# Substitutions in a minibinder against protein deglycase

Target, protein deglycase: MAAKKALVILAKGAEEMETVIPVDLMRRAGMKVIVAGLSGKDPVQCSRDVLICPDASLEDATKEAPYDVIVLPGGNLGAQNLRESPQVKTLLKEQEKRKGLIAAICAGPTALLAHEISFGSKVTTHPGAKDKMMDGNHYTYTENRVEKDGIILTSRGPGTSFEFGLAIIAELMGKEVADQVKAPLIL

Starting binder: LKYAERFINISKSDQEILLEAAQLVFNPGESARLRELAAKGRNLSPGERAEMDRMLRQFREGYIDKYV

Backbone model:
């Protein structure tokens, strides 16, 4: 059986915990994880000024599609960059068409709205992003720390990053694998 | 007065999350004032509502727009 693959789309202004923690967890689960730079392969300045070096440009990572999950970190500027990208729109529309998992956290879910992905789904966000997410009333809002509805998995913020990553693993590889990854983390 | 209206219409649990984060923008006196206004909810006078709206805009610009 081939390893599960994840695409993490890293944009300038991304939230570092929401980027790194899911990547770390998915790799512990044995997934192939590509951190793809939205604007190329250069180091990305994140929301707290941590520089993260992508594994590849998004342009190159797209050539390795399909992915079992596409992951959208938050960070207000990072999410804005994801909303404004035609390349992200194309990737998300293709993932939706193949019924592949899309996972988004904090302000990241607002990219789903911008690209008109899976309207009607239950979603959560950071409370500060709720207003934007609910523009047009296209989604059902919940305050669950992790929300899963159809192909959409969402979570609330940096403090839910572990729960978010473990939920991705549970969806792709089962609850037992997620629990095996969780145990040594000392959560 | 859109920031005050939006804030009043979210749950008390989510309000508390935002009020805790507001301490990163406001000094202790300002944070206490914002909590006092939030506790009044829909009982805010028009002047209090305008005050809360100004503070929530400041909070959004100082924290949400930068980090969330």
């Amino acid at each position: 059986m081939a390893a599960k693959k994840a695409l993490v789309i890293l944009a300038k202004g991304a939230e570092e915990m929401e980027t790194v923690i899911p990547v770390d967890l998915m790799r512990r689960a044995g997934m192939k994880v590509i951190v793809a730079g939205l604007s190329g392969k250069d180091p990305v300045q994140c929301s707290r000024d941590v520089l993260i070096c992508p594994d590849a440009s998004l342009e190159d990572a797209t050539k390795e599609a399909p992915y079992d999950v596409i992951v959208l970190p938050g960070g207000n500027l990072g999410a804005q960059n994801l909303r404004e990208s035609p390349q992200v729109k194309t990737l998300l529309k293709e993932q939706e068409k193949r019924k592949g998992l899309i996972a988004a956290i904090c302000a990241g879910p607002t990219a789903l709205l911008a690209h008109e992905i899976s309207f009607g789904s239950k979603v959560t966000t950071h409370p500060g992003a709720k207003d934007k997410m609910m523009d047009g009333n296209h989604y059902t809002y919940t305050e669950n720390r992790v929300e899963k509805d159809g192909i959409i998995l969402t979570s609330r913020g940096p403090g839910t990053s572990f729960e978010f990553g473990l939920a991705i693993i549970a969806e792709l590889m089962g609850k037992e694998v997620a629990d095996q990854v969780k145990a040594p983390l000392i959560l | 007065l859109k920031y005050a209206e939006r804030f009043i219409n979210i749950s008390k649990s989510d309000q508390e999350i935002l009020l805790e984060a507001a301490q990163l923008v406001f000094n202790p006196g300002e944070s206490a004032r914002l909590r006092e206004l939030a506790a009044k909810g829909r009982n805010l006078s028009p002047g209090e509502r305008a005050e809360m709206d100004r503070m929530l805009r400041q909070f959004r610009e100082g924290y949400i727009d930068k980090y969330v």

All structures and binding outcomes here are computational predictions, and none has been measured.

Step 1. Q: The starting design is the first incumbent, the best design so far. How does R6H/D65T affect it?

A: The variant ranks far worse and is dropped. In the incumbent, R6 in helix 1 forms a salt bridge with target D131, and the backbone of D65 in helix 4 hydrogen-bonds to target N76. The variant cannot be placed reliably on the target, so its contacts are unknown and neither substitution can be singled out.

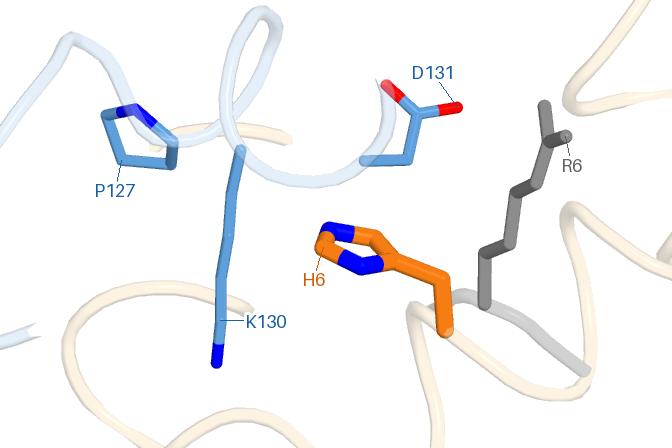
Binder R6H near target P127, K130 and D131, with the old side chain gray, the new one orange and target residues blue. Only one of the repeated predictions is pictured each time, with dashes for its possible hydrogen bonds; the description keeps to bonds found in a majority of the models.

Step 2. Q: What does L18V/K66G do?

A: It is predicted to impair binding severely, and the incumbent stays. Binder L18 in helix 2 rests against target P127, while binder K66 in helix 4 only grazes target S47. No dependable complex emerges for the variant. Valine's shorter reach or glycine's tendency to loosen helices could be responsible.

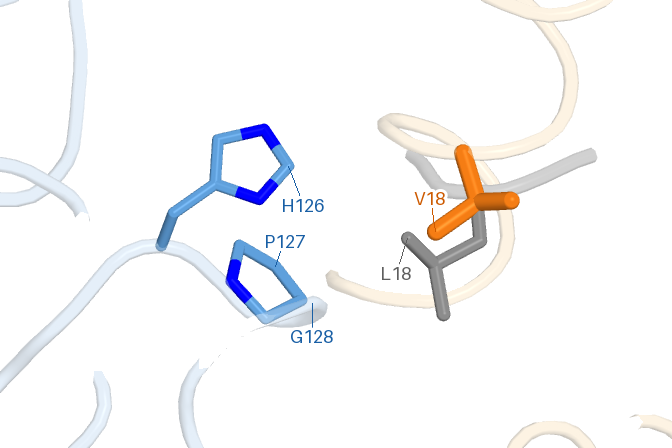
Binder L18V beside target H126, P127 and G128.

Step 3. Q: How does I17E/Y67A/V68S compare with the incumbent?

A: It is a much poorer predicted binder, with no clear binding mode, and is discarded. Binder I17 and Y67 lie against target P127 and R48, respectively. The binder's terminal V68 touches target H126 and makes backbone hydrogen bonds with target G75 and N76. Each substitution removes nonpolar surface, which may weaken this packing.

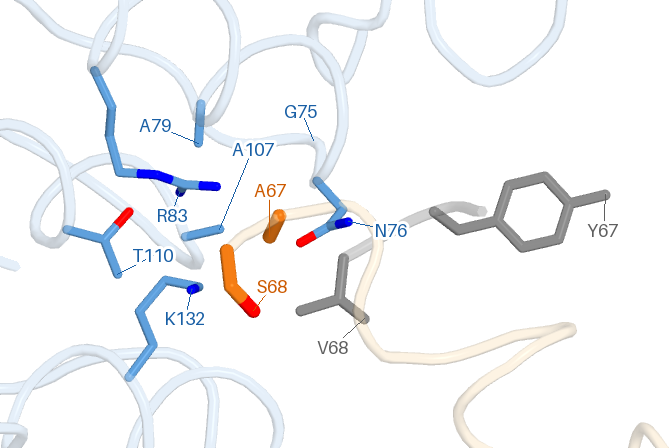
Binder V68S/Y67A, overlaid on the earlier pose, with target G75, N76, A107 and nearby residues.

Step 4. Q: What is the predicted effect of Y3R/I10Y?

A: It is positive, and this variant becomes the incumbent. In the binder's loop, I10 hardly reaches target K130, whereas Y10 packs against it and hydrogen-bonds to target D131. A ring suits lysine's hydrocarbon stem, and a hydroxyl suits a carboxylate. Binder position 3 has no lasting contact before or after, so Y10 offers the visible explanation, although it is not tested alone.

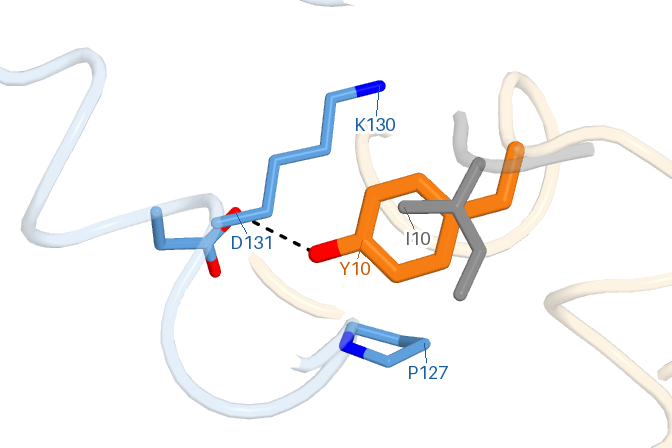
Binder I10Y with target P127, K130 and D131.

Step 5. Q: How does the new incumbent respond to R6K/R60E/V68M?

A: The combination is predicted to be highly damaging and is not kept. Binder R60 in helix 4 hydrogen-bonds to the backbone of target G128, and glutamate cannot replace it as a donor. Methionine might also fit poorly by target H126, while lysine preserves the charge facing target D131. With the variant's placement uncertain, these remain inferences.

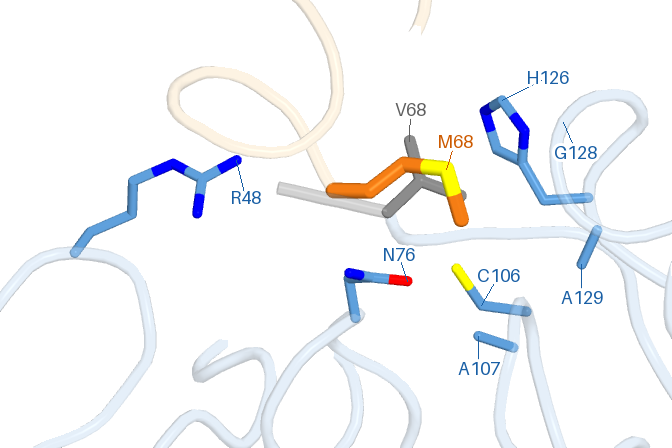
Binder V68M among target residues including N76, C106, A107 and H126.

Step 6. Q: Where does R6N/S11N/D14M rank?

A: It ranks far worse, yields no trustworthy complex and is set aside. Besides R6 at target D131, it alters a polar cluster: binder S11 hydrogen-bonds to target E143, and binder D14 in helix 2 forms a salt bridge with target R156. Methionine would relieve the like-charge approach of D14 to E143, but it forfeits that bridge, possibly a greater cost.

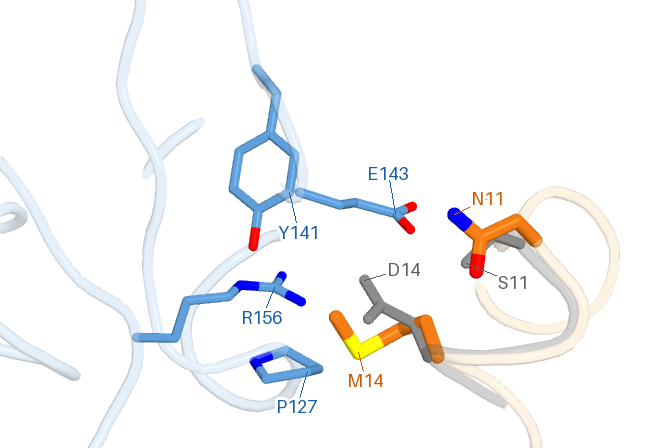
Binder D14M/S11N, superimposed on the earlier pose, with target P127, Y141, E143 and R156.

Step 7. Q: What follows from L18E/I64V?

A: The predicted effect is strongly negative, so the incumbent stands. Binder L18 covers target P127, and binder I64 in helix 4 sits against target G128. The variant's contacts are unresolved, but a charge is plausibly unwelcome on the proline ring, and valine may fall short of the glycine.

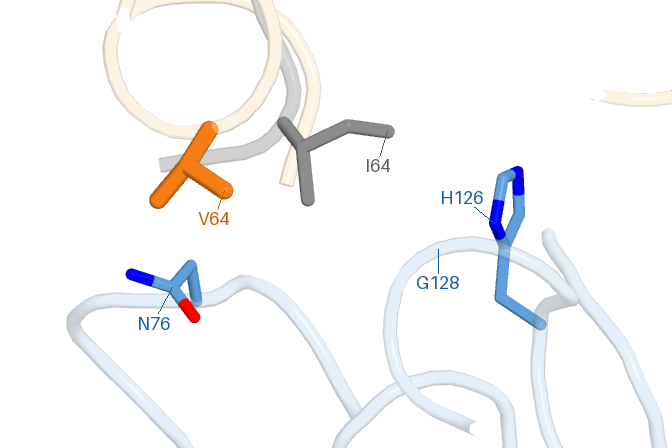
Binder I64V, laid over the earlier pose, with target N76, H126 and G128.

Step 8. Q: How does R60Y/G62R, both in helix 4, fare?

A: This pair ranks much worse and is rejected. Binder R60 bonds to the backbone of target G128, whereas binder G62 has no persistent target partner. The variant finds no convincing position, and the old contacts do not reveal which substitution matters.

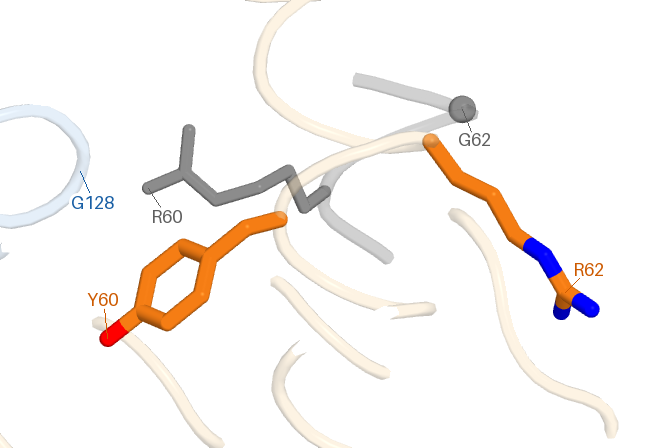
Binder R60Y/G62R with target G128.

Step 9. Q: What happens with D14Y/Y67L?

A: Binding is predicted to be greatly impaired, leaving the incumbent in place. Tyrosine cannot reproduce the salt bridge from binder D14 to target R156, and leucine lacks the flat ring that binder Y67 offers target R48. Either loss could matter, though the modelled complex is too uncertain to tell.

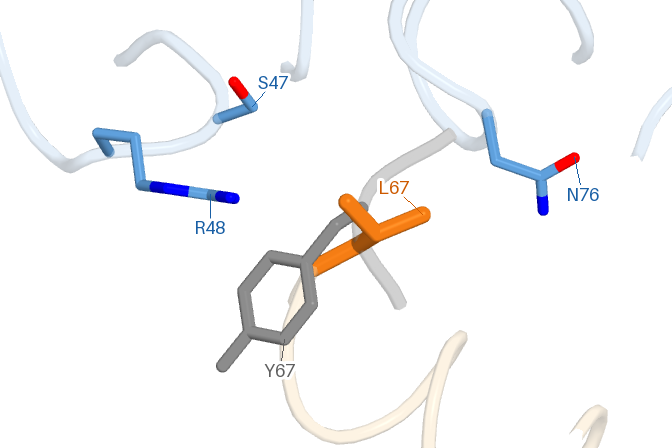
Binder Y67L, overlaid on the earlier pose, with target S47, R48 and N76.

Step 10. Q: R6H and R60Y have each appeared with other partners. What does R6H/R60Y do?

A: It is predicted to improve binding and gives the next incumbent. Binder H6 still packs against target D131, with a hydrogen bond replacing the salt bridge, and binder R3 now bridges to D131 instead. Binder Y60 trades a hydrogen bond for packing on target G128, whose lack of a side chain lets a ring approach closely. This casts suspicion on D65T and G62R in steps 1 and 8, although the differing backgrounds prevent a firm conclusion.

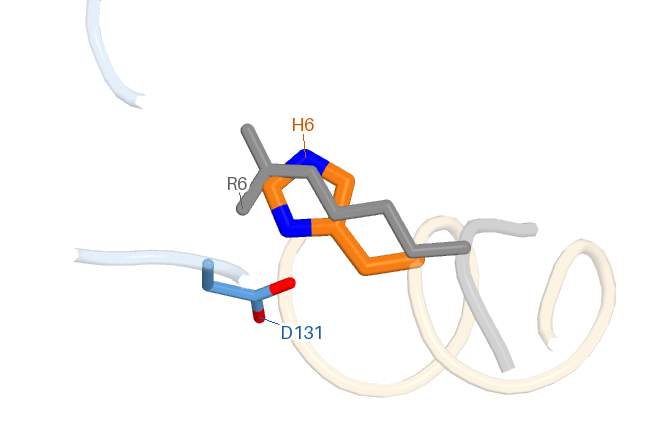
Binder R6H beside target D131.

Step 11. Q: How does H6Q/L24R compare with this incumbent?

A: It is a far poorer predicted binder, without a reliable orientation, and is dropped. Glutamine could in principle hydrogen-bond to target D131 as binder H6 does, and binder L24 in helix 2 makes no consistent target contact. The contacts do not explain this result.

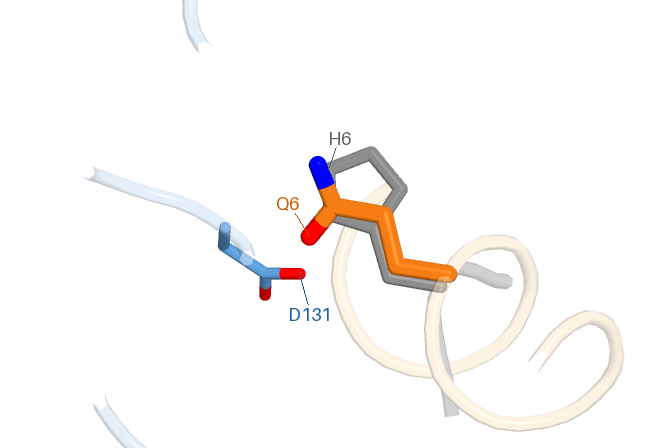
Binder H6Q next to target D131.

Step 12. Q: What is the outcome of Y10H/D65S?

A: The variant ranks worse, and the incumbent remains. Binder H10 packs against target P127 and K130 but lacks tyrosine's hydrogen bond to target D131. Binder S65 only brushes target N76, losing the bond made by the D65 backbone, perhaps through a local shift of the chain. Either loss may contribute.

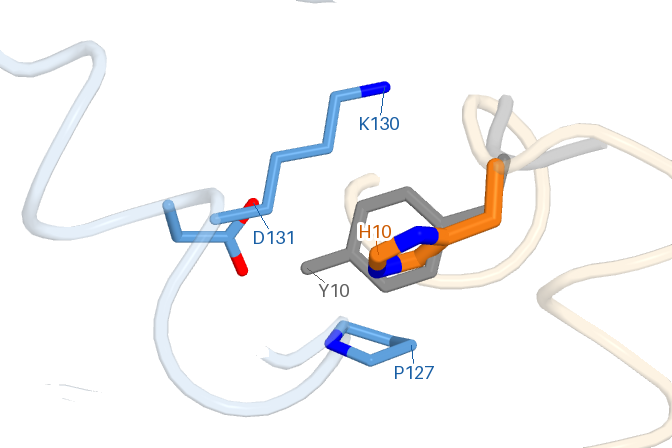
Binder Y10H with target P127, K130 and D131.

Step 13. Q: What does I64L/Y67N do in helix 4?

A: It is predicted to be very damaging and is not carried forward. Leucine changes the branching that binder I64 presents to target G128, and asparagine removes the ring lying against target R48. No credible complex results. Shape may matter at both sites, but the two effects cannot be separated.

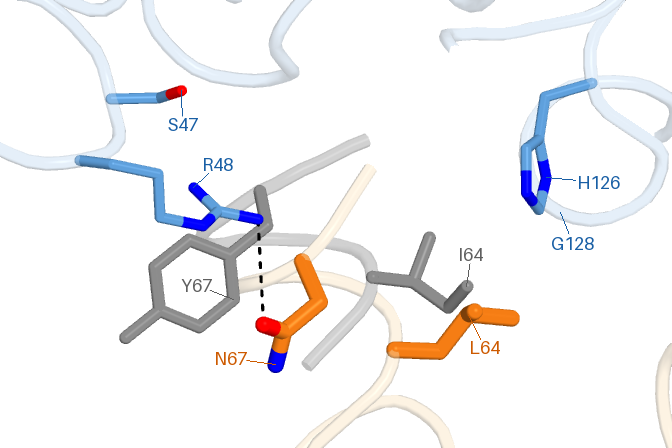
Binder Y67N/I64L, superimposed on the earlier pose, with target S47, R48, H126 and G128.

Step 14. Q: Where does R3H/S11T/I17H rank?

A: Far worse than the incumbent, which is retained. Mostly neutral histidine is a poor replacement for binder R3 in its salt bridge with target D131. Threonine adds a branch where binder S11 bonds to target E143, and binder H17 brings polarity toward target P127. Any of these could contribute, as the variant's binding geometry is undetermined.

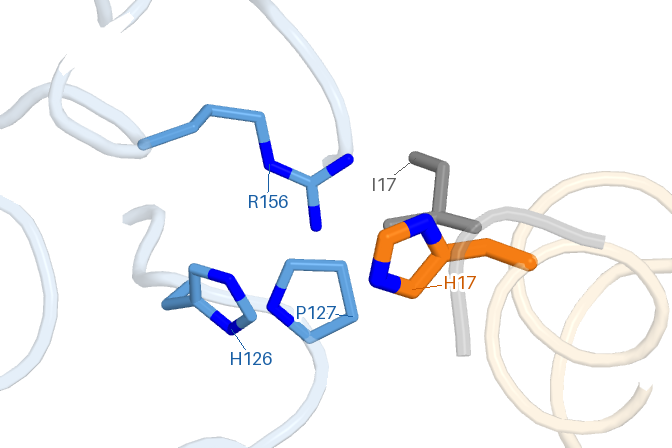
Binder I17H near target H126, P127 and R156.

Step 15. Q: What is the predicted effect of H6L/A21E/S31Y?

A: The set is predicted to be advantageous and is adopted. In helix 2, where alanine has no stable contact, the longer binder E21 hydrogen-bonds to target H126. Binder L6 keeps the packing on target D131 without the hydrogen bond, and binder position 31 in helix 3 still lacks a steady partner. Elsewhere, binder Y63 gains a hydrogen bond to target R48, while binder Y10 loses its bond to target D131. The new bonds may outweigh the losses, but no substitution is isolated.

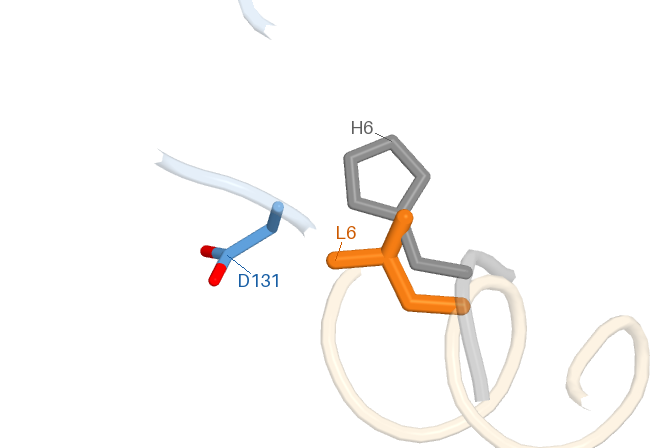
Binder H6L beside target D131.

The best design overall carries Y3R/R6L/I10Y/A21E/S31Y/R60Y, ranks far better than the start and has a confidently predicted interface.

Final binder: LKRAELFINYSKSDQEILLEEAQLVFNPGEYARLRELAAKGRNLSPGERAEMDRMLRQFYEGYIDKYV

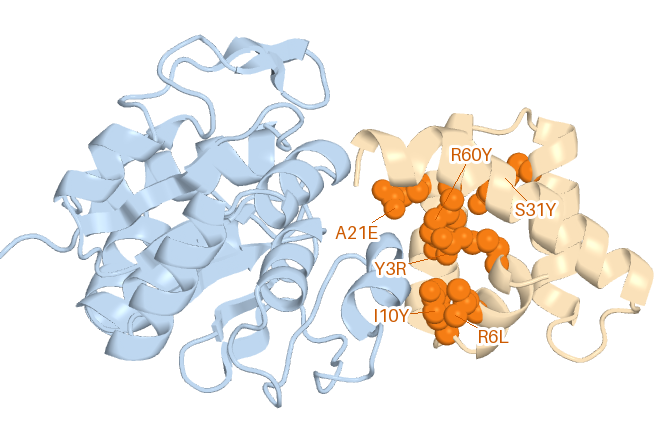
The final complex, with the target pale blue, the binder pale orange and side chains that differ from the start as orange spheres.

The predictions favor a binder that covers target P127 and G128 with nonpolar and aromatic side chains, here I17, L18, Y60 and I64. Around that patch they favor matched polar partners: binder R3 for target D131, S11 for target E143, D14 for target R156 and E21 for target H126. Binder Y10 supplies a ring against target K130, and binder position 6 needs no positive charge when R3 provides the salt bridge. Near the binder's C-terminus, Y63 and Y67 engage target R48, while the backbone at D65 and V68 meets the target's G75–N76 segment.

The predictions argue against putting charged or polar residues at binder positions 17 and 18, removing the D14 carboxylate or the Y67 ring, and reshaping S11, I64, D65 or V68. Because every step combines substitutions, these preferences are inferred from patterns and are not established for single residues.